# Mutating a minibinder against a viral thioredoxin domain-containing protein

The target is a thioredoxin domain-containing protein from a viral metagenome.

Target sequence, possibly a single domain: MATMYFFTSPTCSPCKAVKPVISELTEDHTNFQWINIDITADPGNITKMYKVTHVPTMVAVHNGTEVGRHSGTQLMGYFALAKRLSSTLPR

Starting minibinder: MSLSEKEERLLAALERAAAKYKGTAEGAFYAFAARQLRRIFREGSEELKRRFLRLFEIFERPGGSPDEAAFEALMEEAARELPQ

A model of the two together, with the target as the first chain:
């Protein structure tokens, strides 16, 4: 199972610039499980589980194992991470 | 509302780059950039449009590419100005 976690907060101004990229990638990779985490309202403690210290951050996980992550506003990095996760899957 | 010739040329250049690098992260980025710029050129303020056009004028030169950090900063500004 391929999962993409996207970590944000309500006060994160740079997260707004990244949101259109996430929308694009979600539509392009419907075979990923997409999970958005608000780090200020994370009852499952997923933020601490992956030790996320900055937002925005995207963490790619395949079969429970982290395959990569990208943080910040360099938009190309999110496209590269999605490609990397896709390449771990058959077909 | 119609786009200027300069705006159309820039969009066409980005679309050509997206096609040239299809299947790569770079190609996906260029396709995304073209879609976002088309919206900005239709709906953005004249000042925002000028800043994006200036950023991308290097792209029209041989071997040139847009400054990604500058593009990202302008996307943050656009997100504040345009509803999403």
């Amino acid at each position: 199972m391929a999962t993409m976690y996207f970590f944000t907060s309500p006060t994160c101004s740079p997260c707004k610039a990244v949101k259109p990229v996430i929308s694009e990638l979600t539509e392009d990779h419907t075979n990923f499980q997409w999970i958005n985490i608000d780090i200020t309202a994370d009852p499952g403690n997923i933020t601490k589980m992956y030790k996320v210290t900055h937002v925005p951050t995207m963490v790619a996980v395949h079969n429970g194992t982290e395959v990569g992550r990208h943080s910040g506003t360099q938009l190309m990095g999110y496209f590269a991470l999605a490609k990397r996760l896709s390449s771990t899957l058959p077909r | 509302m119609s786009l200027s010739e300069k705006e159309e040329r820039l969009l066409a250049a980005l679309e050509r780059a997206a096609a040239k690098y299809k299947g790569t992260a770079e190609g996906a980025f260029y396709a995304f950039a073209a879609r976002q710029l088309r919206r900005i050129f239709r709906e953005g303020s004249e000042e925002l449009k000028r800043r994006f056009l200036r950023l991308f004028e290097i792209f029209e030169r041989p071997g040139g590419s847009p400054d990604e950090a500058a593009f990202e900063a302008l996307m943050e500004e656009a997100a504040r100005e345009l509803p999403q």

All structures and binding effects here were predicted by computation, and none was measured experimentally.

## 1. Ala25 and Glu76

Mutating the binder's Ala25 to Glu and Glu76 to Lys decreased predicted affinity relative to the starting design, which remained the baseline. Ala25, in helix 2, had nestled against target Phe79 and Ala80, while Glu76, in helix 4, touched target Ala17. The variant could not be placed reliably, perhaps because glutamate brought bulk and charge to a snug, nonpolar spot.

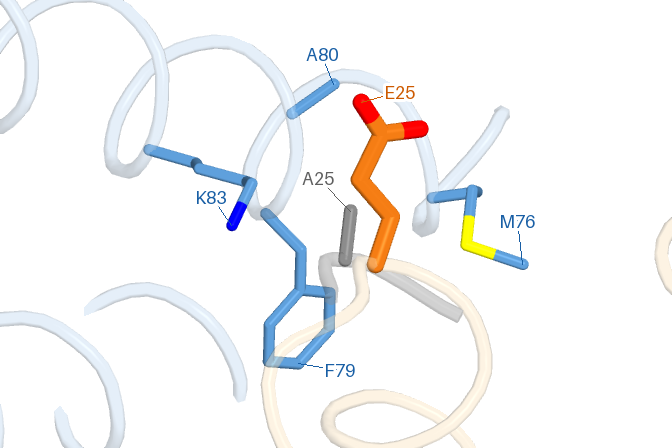
Ala25 to Glu near target Phe79 and Ala80, with the old side chain gray, the new one orange and target residues blue. The close-ups each come from a single predicted structure, whose polar contacts are dashed; some don't hold up in repeat predictions, and the text doesn't count them.

## 2. Phe32, Arg35 and Glu72

With Phe32 to Trp, Arg35 to Glu and Glu72 to Met, the variant came out behind in the prediction. Its binding position was uncertain. Phe32 had covered target Pro20, Val21, Glu24 and Phe79, and Glu72 had hydrogen-bonded to the target backbone. Arg35 had formed a salt bridge with target Glu24, so reversing its charge may have introduced repulsion.

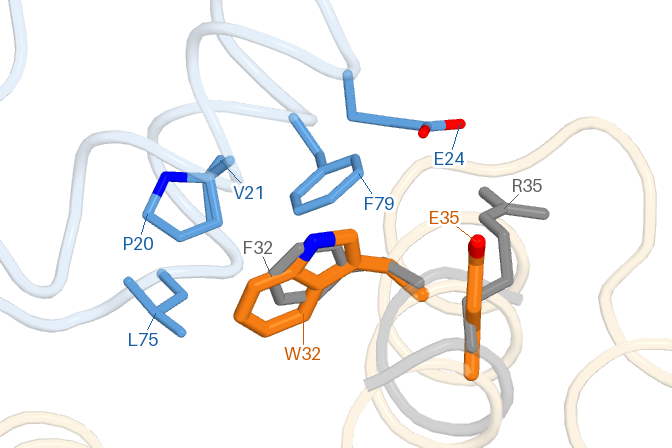
Phe32 to Trp and Arg35 to Glu near target Pro20, Val21, Glu24 and Phe79.

## 3. Phe32

Phe32 to Met, on its own, decreased predicted affinity. No dependable binding arrangement emerged. Methionine is also hydrophobic, but its flexible chain probably could not replace a flat ring against target Pro20, Val21 and Phe79.

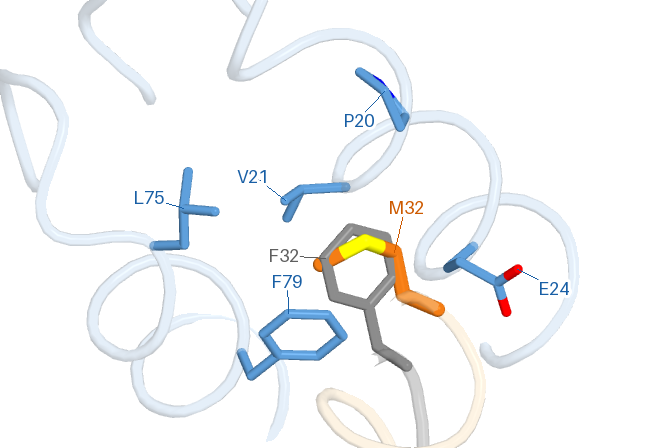
Phe32 to Met near target Pro20, Val21 and Phe79.

## 4. Leu10, Glu72 and Glu81

Leu10 to Ala, Glu72 to Asp and Glu81 to Lys came out far ahead in the prediction and became the baseline. Binder positions 10 and 81 had no stable target contact before or after. Asp72 still lay along target Thr73, Gln74 and Leu75, keeping the hydrogen bond to the Leu75 backbone but losing that to Gln74.

The binder's Met75 now reached target Leu75, and its Glu76 hydrogen-bonded to target Thr73. The shorter aspartate may have let helix 4 settle closer, although its contribution was not isolated.

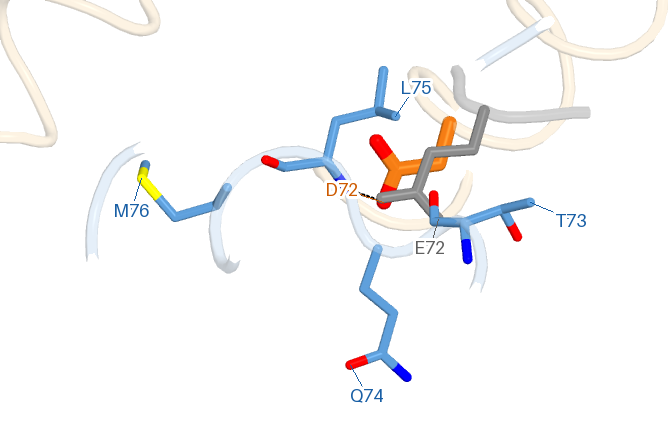
Glu72 to Asp near target Thr73, Gln74, Leu75 and Met76.

## 5. Phe29, Phe32 and Phe71

Predicted affinity decreased sharply with Phe29 to Gln, Phe32 to Trp and Phe71 to Met. Phe29 had rested on target Met76 and Phe79, Phe32 on the adjoining patch, and Phe71 on target Leu75. Replacing these rings together probably disrupted the hydrophobic fit, and the modelled complex became unreliable.

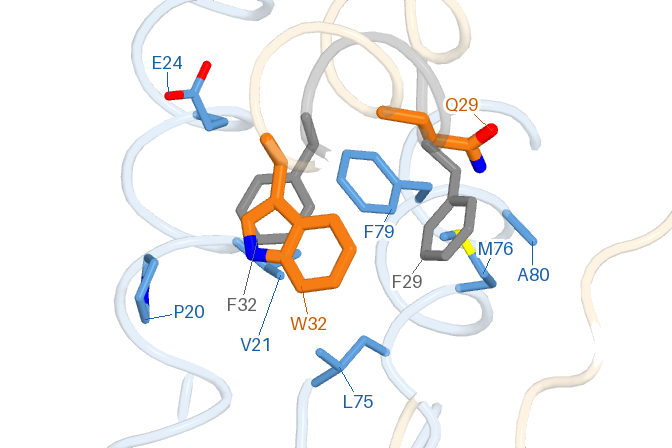
Phe32 to Trp and Phe29 to Gln near target Val21, Met76 and Phe79.

## 6. Ala25, Phe32 and Glu76

A variant carrying Ala25 to Leu, Phe32 to Tyr and Glu76 to Gln came out far behind in the prediction. Its placement was too uncertain to show new contacts. Leucine may have crowded target Phe79 and Ala80, tyrosine added a hydroxyl at a largely nonpolar patch, and glutamine removed the charge beside target Thr73. Their effects could not be separated.

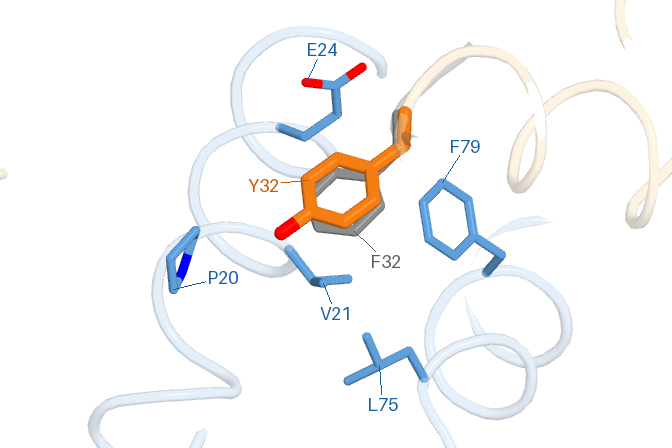
Phe32 to Tyr near target Pro20, Val21, Glu24 and Phe79.

## 7. Ala69

Ala69 to Lys left predicted affinity essentially unchanged and was not kept. Neither side chain at this helix 4 position engaged the target consistently.

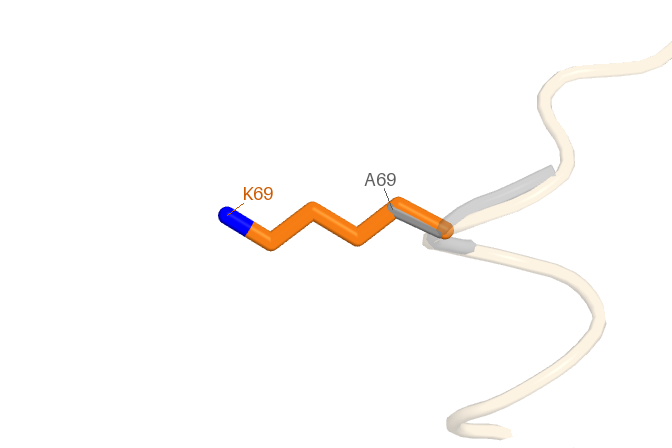
Ala69 to Lys, with no target residue close enough to draw.

## 8. Asp72 and Met75

Asp72 to Val with Met75 to Phe caused a large decrease in predicted affinity. Valine still touched target Leu75, but its nonpolar side chain could not hydrogen-bond to the backbone there. Phe75 lost methionine's contact with that leucine. The binder's Phe71 and Ala79 also lost touch with target Leu75 and Lys16, respectively, suggesting that helix 4 had loosened.

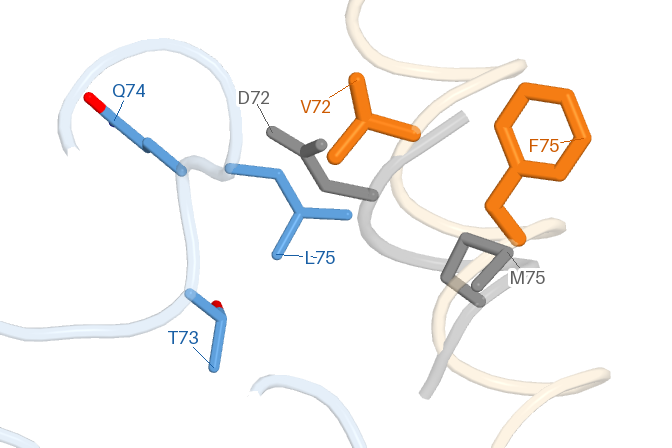
Asp72 to Val and Met75 to Phe near target Thr73, Gln74 and Leu75.

## 9. Phe56 and Ala69

Combining Phe56 to Met with Ala69 to Lys increased predicted affinity, and both were carried forward. Neither position made lasting target contact, so the contacts did not explain the gain. Since Lys69 alone had been neutral, Met56 in helix 3 probably mattered, either by itself or together with Lys69.

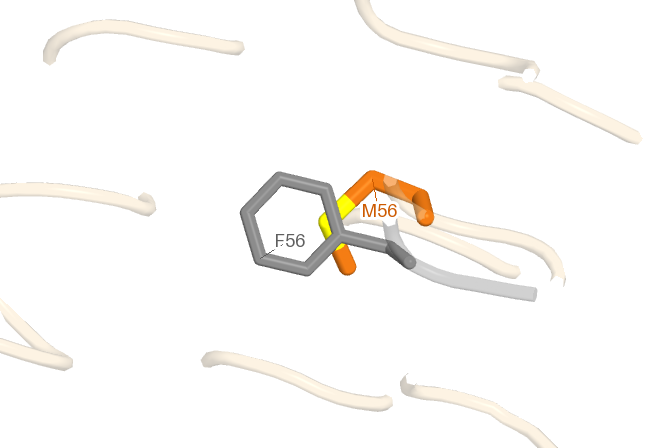
Phe56 to Met, with no target residue close enough to draw.

## 10. Asp72 and Glu76

Asp72 to Glu and Glu76 to Asp put the variant far behind in the prediction. The longer Glu72 left target Leu75 and hydrogen-bonded to the backbone of target Met76 instead. The shorter Asp76 still touched target Ala17 and Thr73 but lost the hydrogen bond to Thr73. The binder's Met75 and Ala79 lost their contacts too. With charge unchanged, side-chain length appeared to matter.

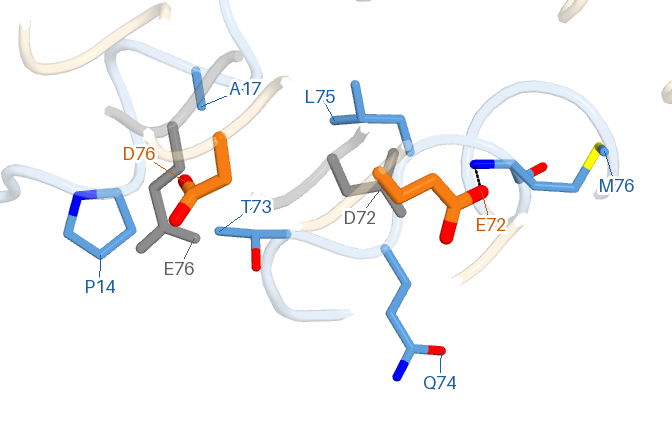
Asp72 to Glu and Glu76 to Asp near target Ala17, Thr73, Leu75 and Met76.

## 11. Phe29 and Asp72

Predicted affinity decreased steeply after Phe29 to Arg and Asp72 to Glu. The model gave no trustworthy docking arrangement. Arginine probably suited the greasy surface of target Met76 and Phe79 poorly, though lengthening residue 72 could also have contributed.

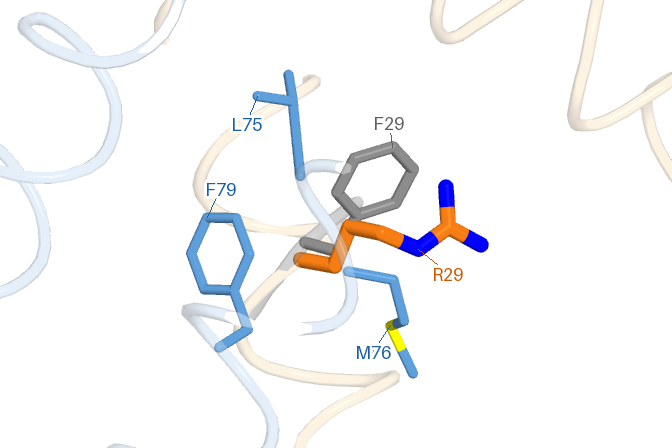
Phe29 to Arg near target Leu75, Met76 and Phe79.

## 12. Ala79

The single mutation Ala79 to Leu came out ahead in the prediction and joined the baseline. Alanine, in helix 4, had touched target Lys16 and Ala17, whereas leucine touched only Ala17. Elsewhere, the binder's Phe29 and Glu76 gained contact with target Leu75, and Asp72 added a hydrogen bond to the target's Met76 backbone. The larger hydrophobic side chain may have seated the whole binder more snugly.

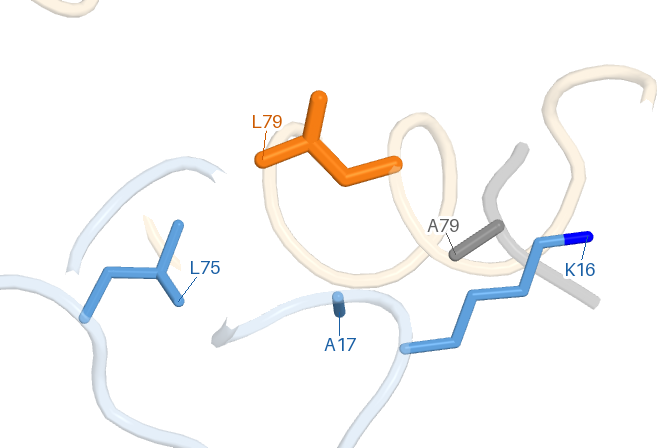
Ala79 to Leu near target Lys16, Ala17 and Leu75.

## 13. Glu7 and Lys22

Glu7 to Gln with Lys22 to Arg came out about level in the prediction, so the baseline stood. These conservative mutations, in helix 1 and the following loop, lay outside the interface.

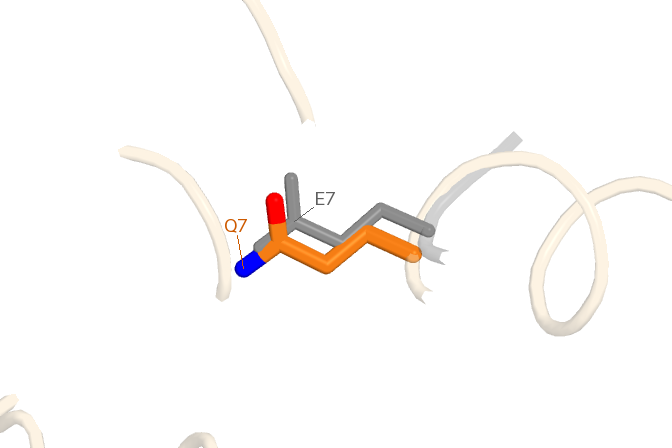
Glu7 to Gln, with no target residue close enough to draw.

## 14. Asp72 and Glu76

Mutating Asp72 to Tyr and Glu76 to Lys greatly decreased predicted affinity. Tyrosine, probably too bulky here, merely grazed target Met76 and lost aspartate's hydrogen bonds to the backbone. Lys76 hydrogen-bonded to target Thr73 but left Ala17. The binder's Met75 lost target Leu75, and a new contact between its Leu79 and target Pro20 did not compensate.

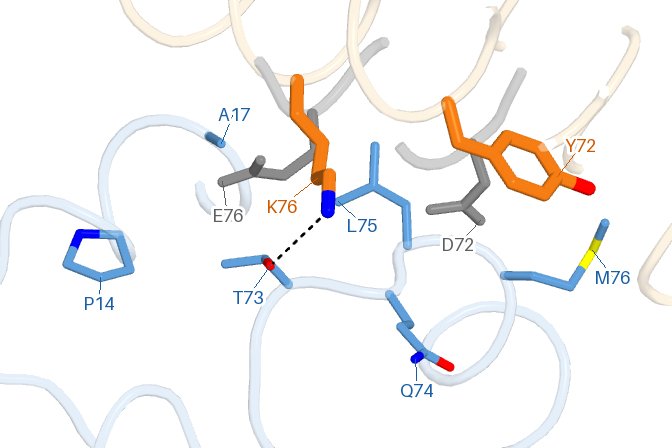
Glu76 to Lys and Asp72 to Tyr near target Ala17, Thr73, Leu75 and Met76.

## 15. Glu76, Arg80 and Gln84

Together, Glu76 to Val, Arg80 to Tyr and Gln84 to Trp came out behind in the prediction. Val76 and Tyr80 both lost contact with target Ala17, although Tyr80 kept Ser13 and gained Lys16. At the binder's tail, Gln84 had brushed target Lys16, while Trp84 met Pro20, as did the binder's Leu79. Asp72 lost its bond to the target's Met76 backbone, so the added hydrophobic contacts may have displaced better interactions.

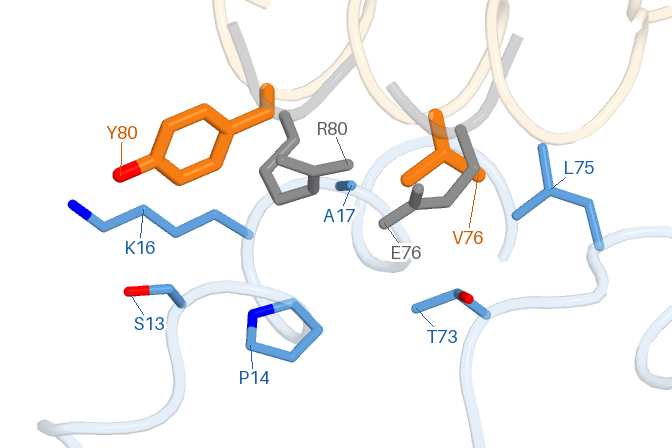
Glu76 to Val and Arg80 to Tyr near target Ser13, Lys16, Ala17 and Thr73.

## 16. Glu7, Leu48 and Pro62

Predicted affinity held roughly steady with Glu7 to Gln, Leu48 to Tyr and Pro62 to Asn, and none was retained. These positions stayed clear of the target. The binder's Phe29 lost contact with target Leu75, apparently at little cost.

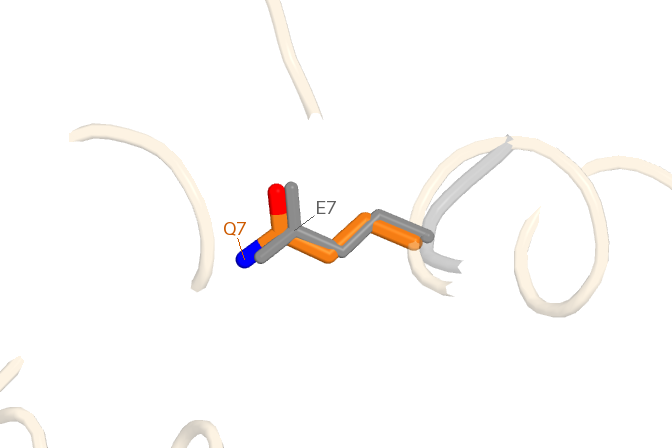
Glu7 to Gln, with no target residue close enough to draw.

## 17. Lys22

Lys22 to Arg alone made no appreciable difference to predicted affinity and was set aside. It preserved the positive charge at a loop position with no regular target contact.

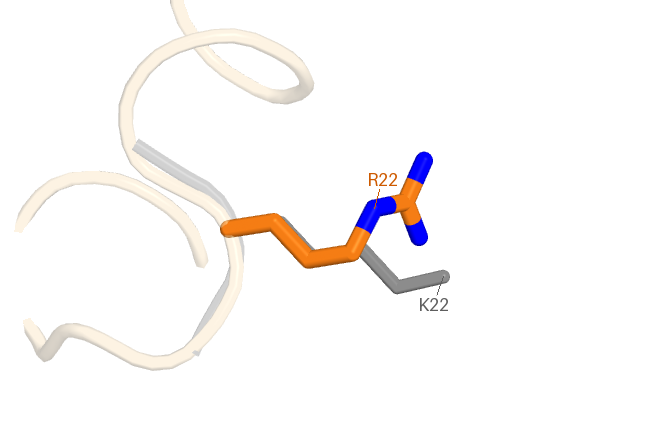
Lys22 to Arg, with no target residue close enough to draw.

## 18. Gly44, Arg50 and Asp72

Gly44 to Arg, Arg50 to Glu and Asp72 to Glu came out far behind in the prediction. Glu72 kept the hydrogen bond to the target's Met76 backbone but lost Gln74 and Leu75, again suggesting excess length. Binder positions 44 and 50 lay off the interface, though indirect effects remained possible.

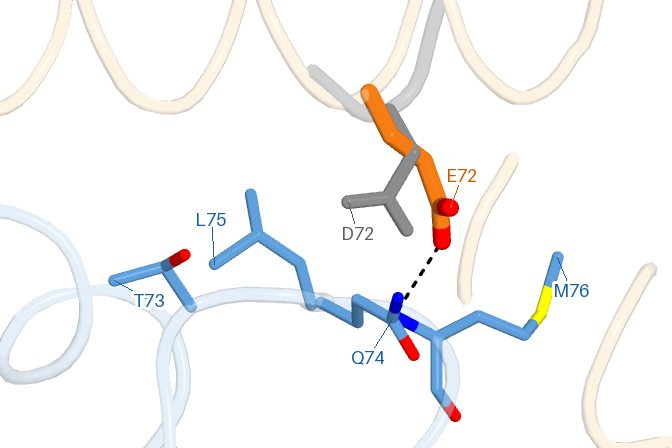
Asp72 to Glu near target Gln74, Leu75 and Met76.

## What the predictions favor

Variant 12 was the best overall, far ahead of the start in predicted affinity. It carried Leu10 to Ala, Phe56 to Met, Ala69 to Lys, Glu72 to Asp, Ala79 to Leu and Glu81 to Lys.

Final sequence: MSLSEKEERALAALERAAAKYKGTAEGAFYAFAARQLRRIFREGSEELKRRFLRLMEIFERPGGSPDEKAFDALMEEALRKLPQ

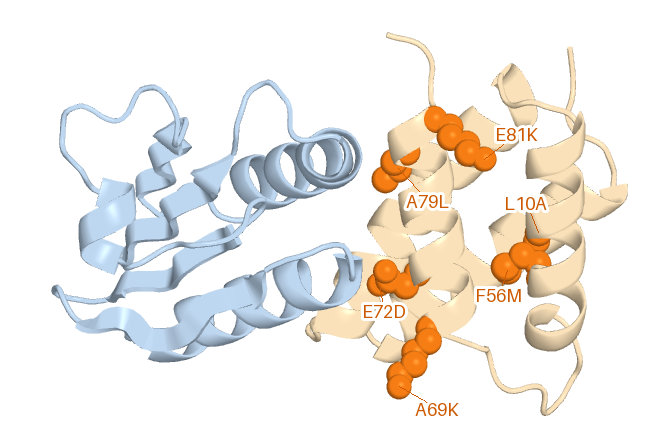
The final complex, with the target pale blue, the binder pale orange and side chains that differ from the start as orange spheres.

On the binder's helix 2, the predictions favor phenylalanines at 29 and 32 against the hydrophobic surface of target Pro20, Val21, Leu75, Met76 and Phe79. Small alanines at 25 and 28 fit beside target Phe79. At the edges, Arg35 pairs with target Glu24, and the Gly23 backbone hydrogen-bonds to target Lys83.

On helix 4, they favor a short acidic residue at 72, where aspartate hydrogen-bonds to the backbone of target Leu75 and Met76. Met75 supplies a flexible hydrophobic contact with target Leu75, and Leu79 a nonpolar one with Ala17. Glu76 spans target Ala17, Thr73 and Leu75, while Arg80 reaches Ser13 and Ala17.

The predictions argue against replacing Phe32, enlarging Ala25, making position 29 polar, reversing the charge at 35, changing Glu76, or putting a longer or nonpolar residue at 72. Of these, only the Phe32 warning rests on a mutation tested alone.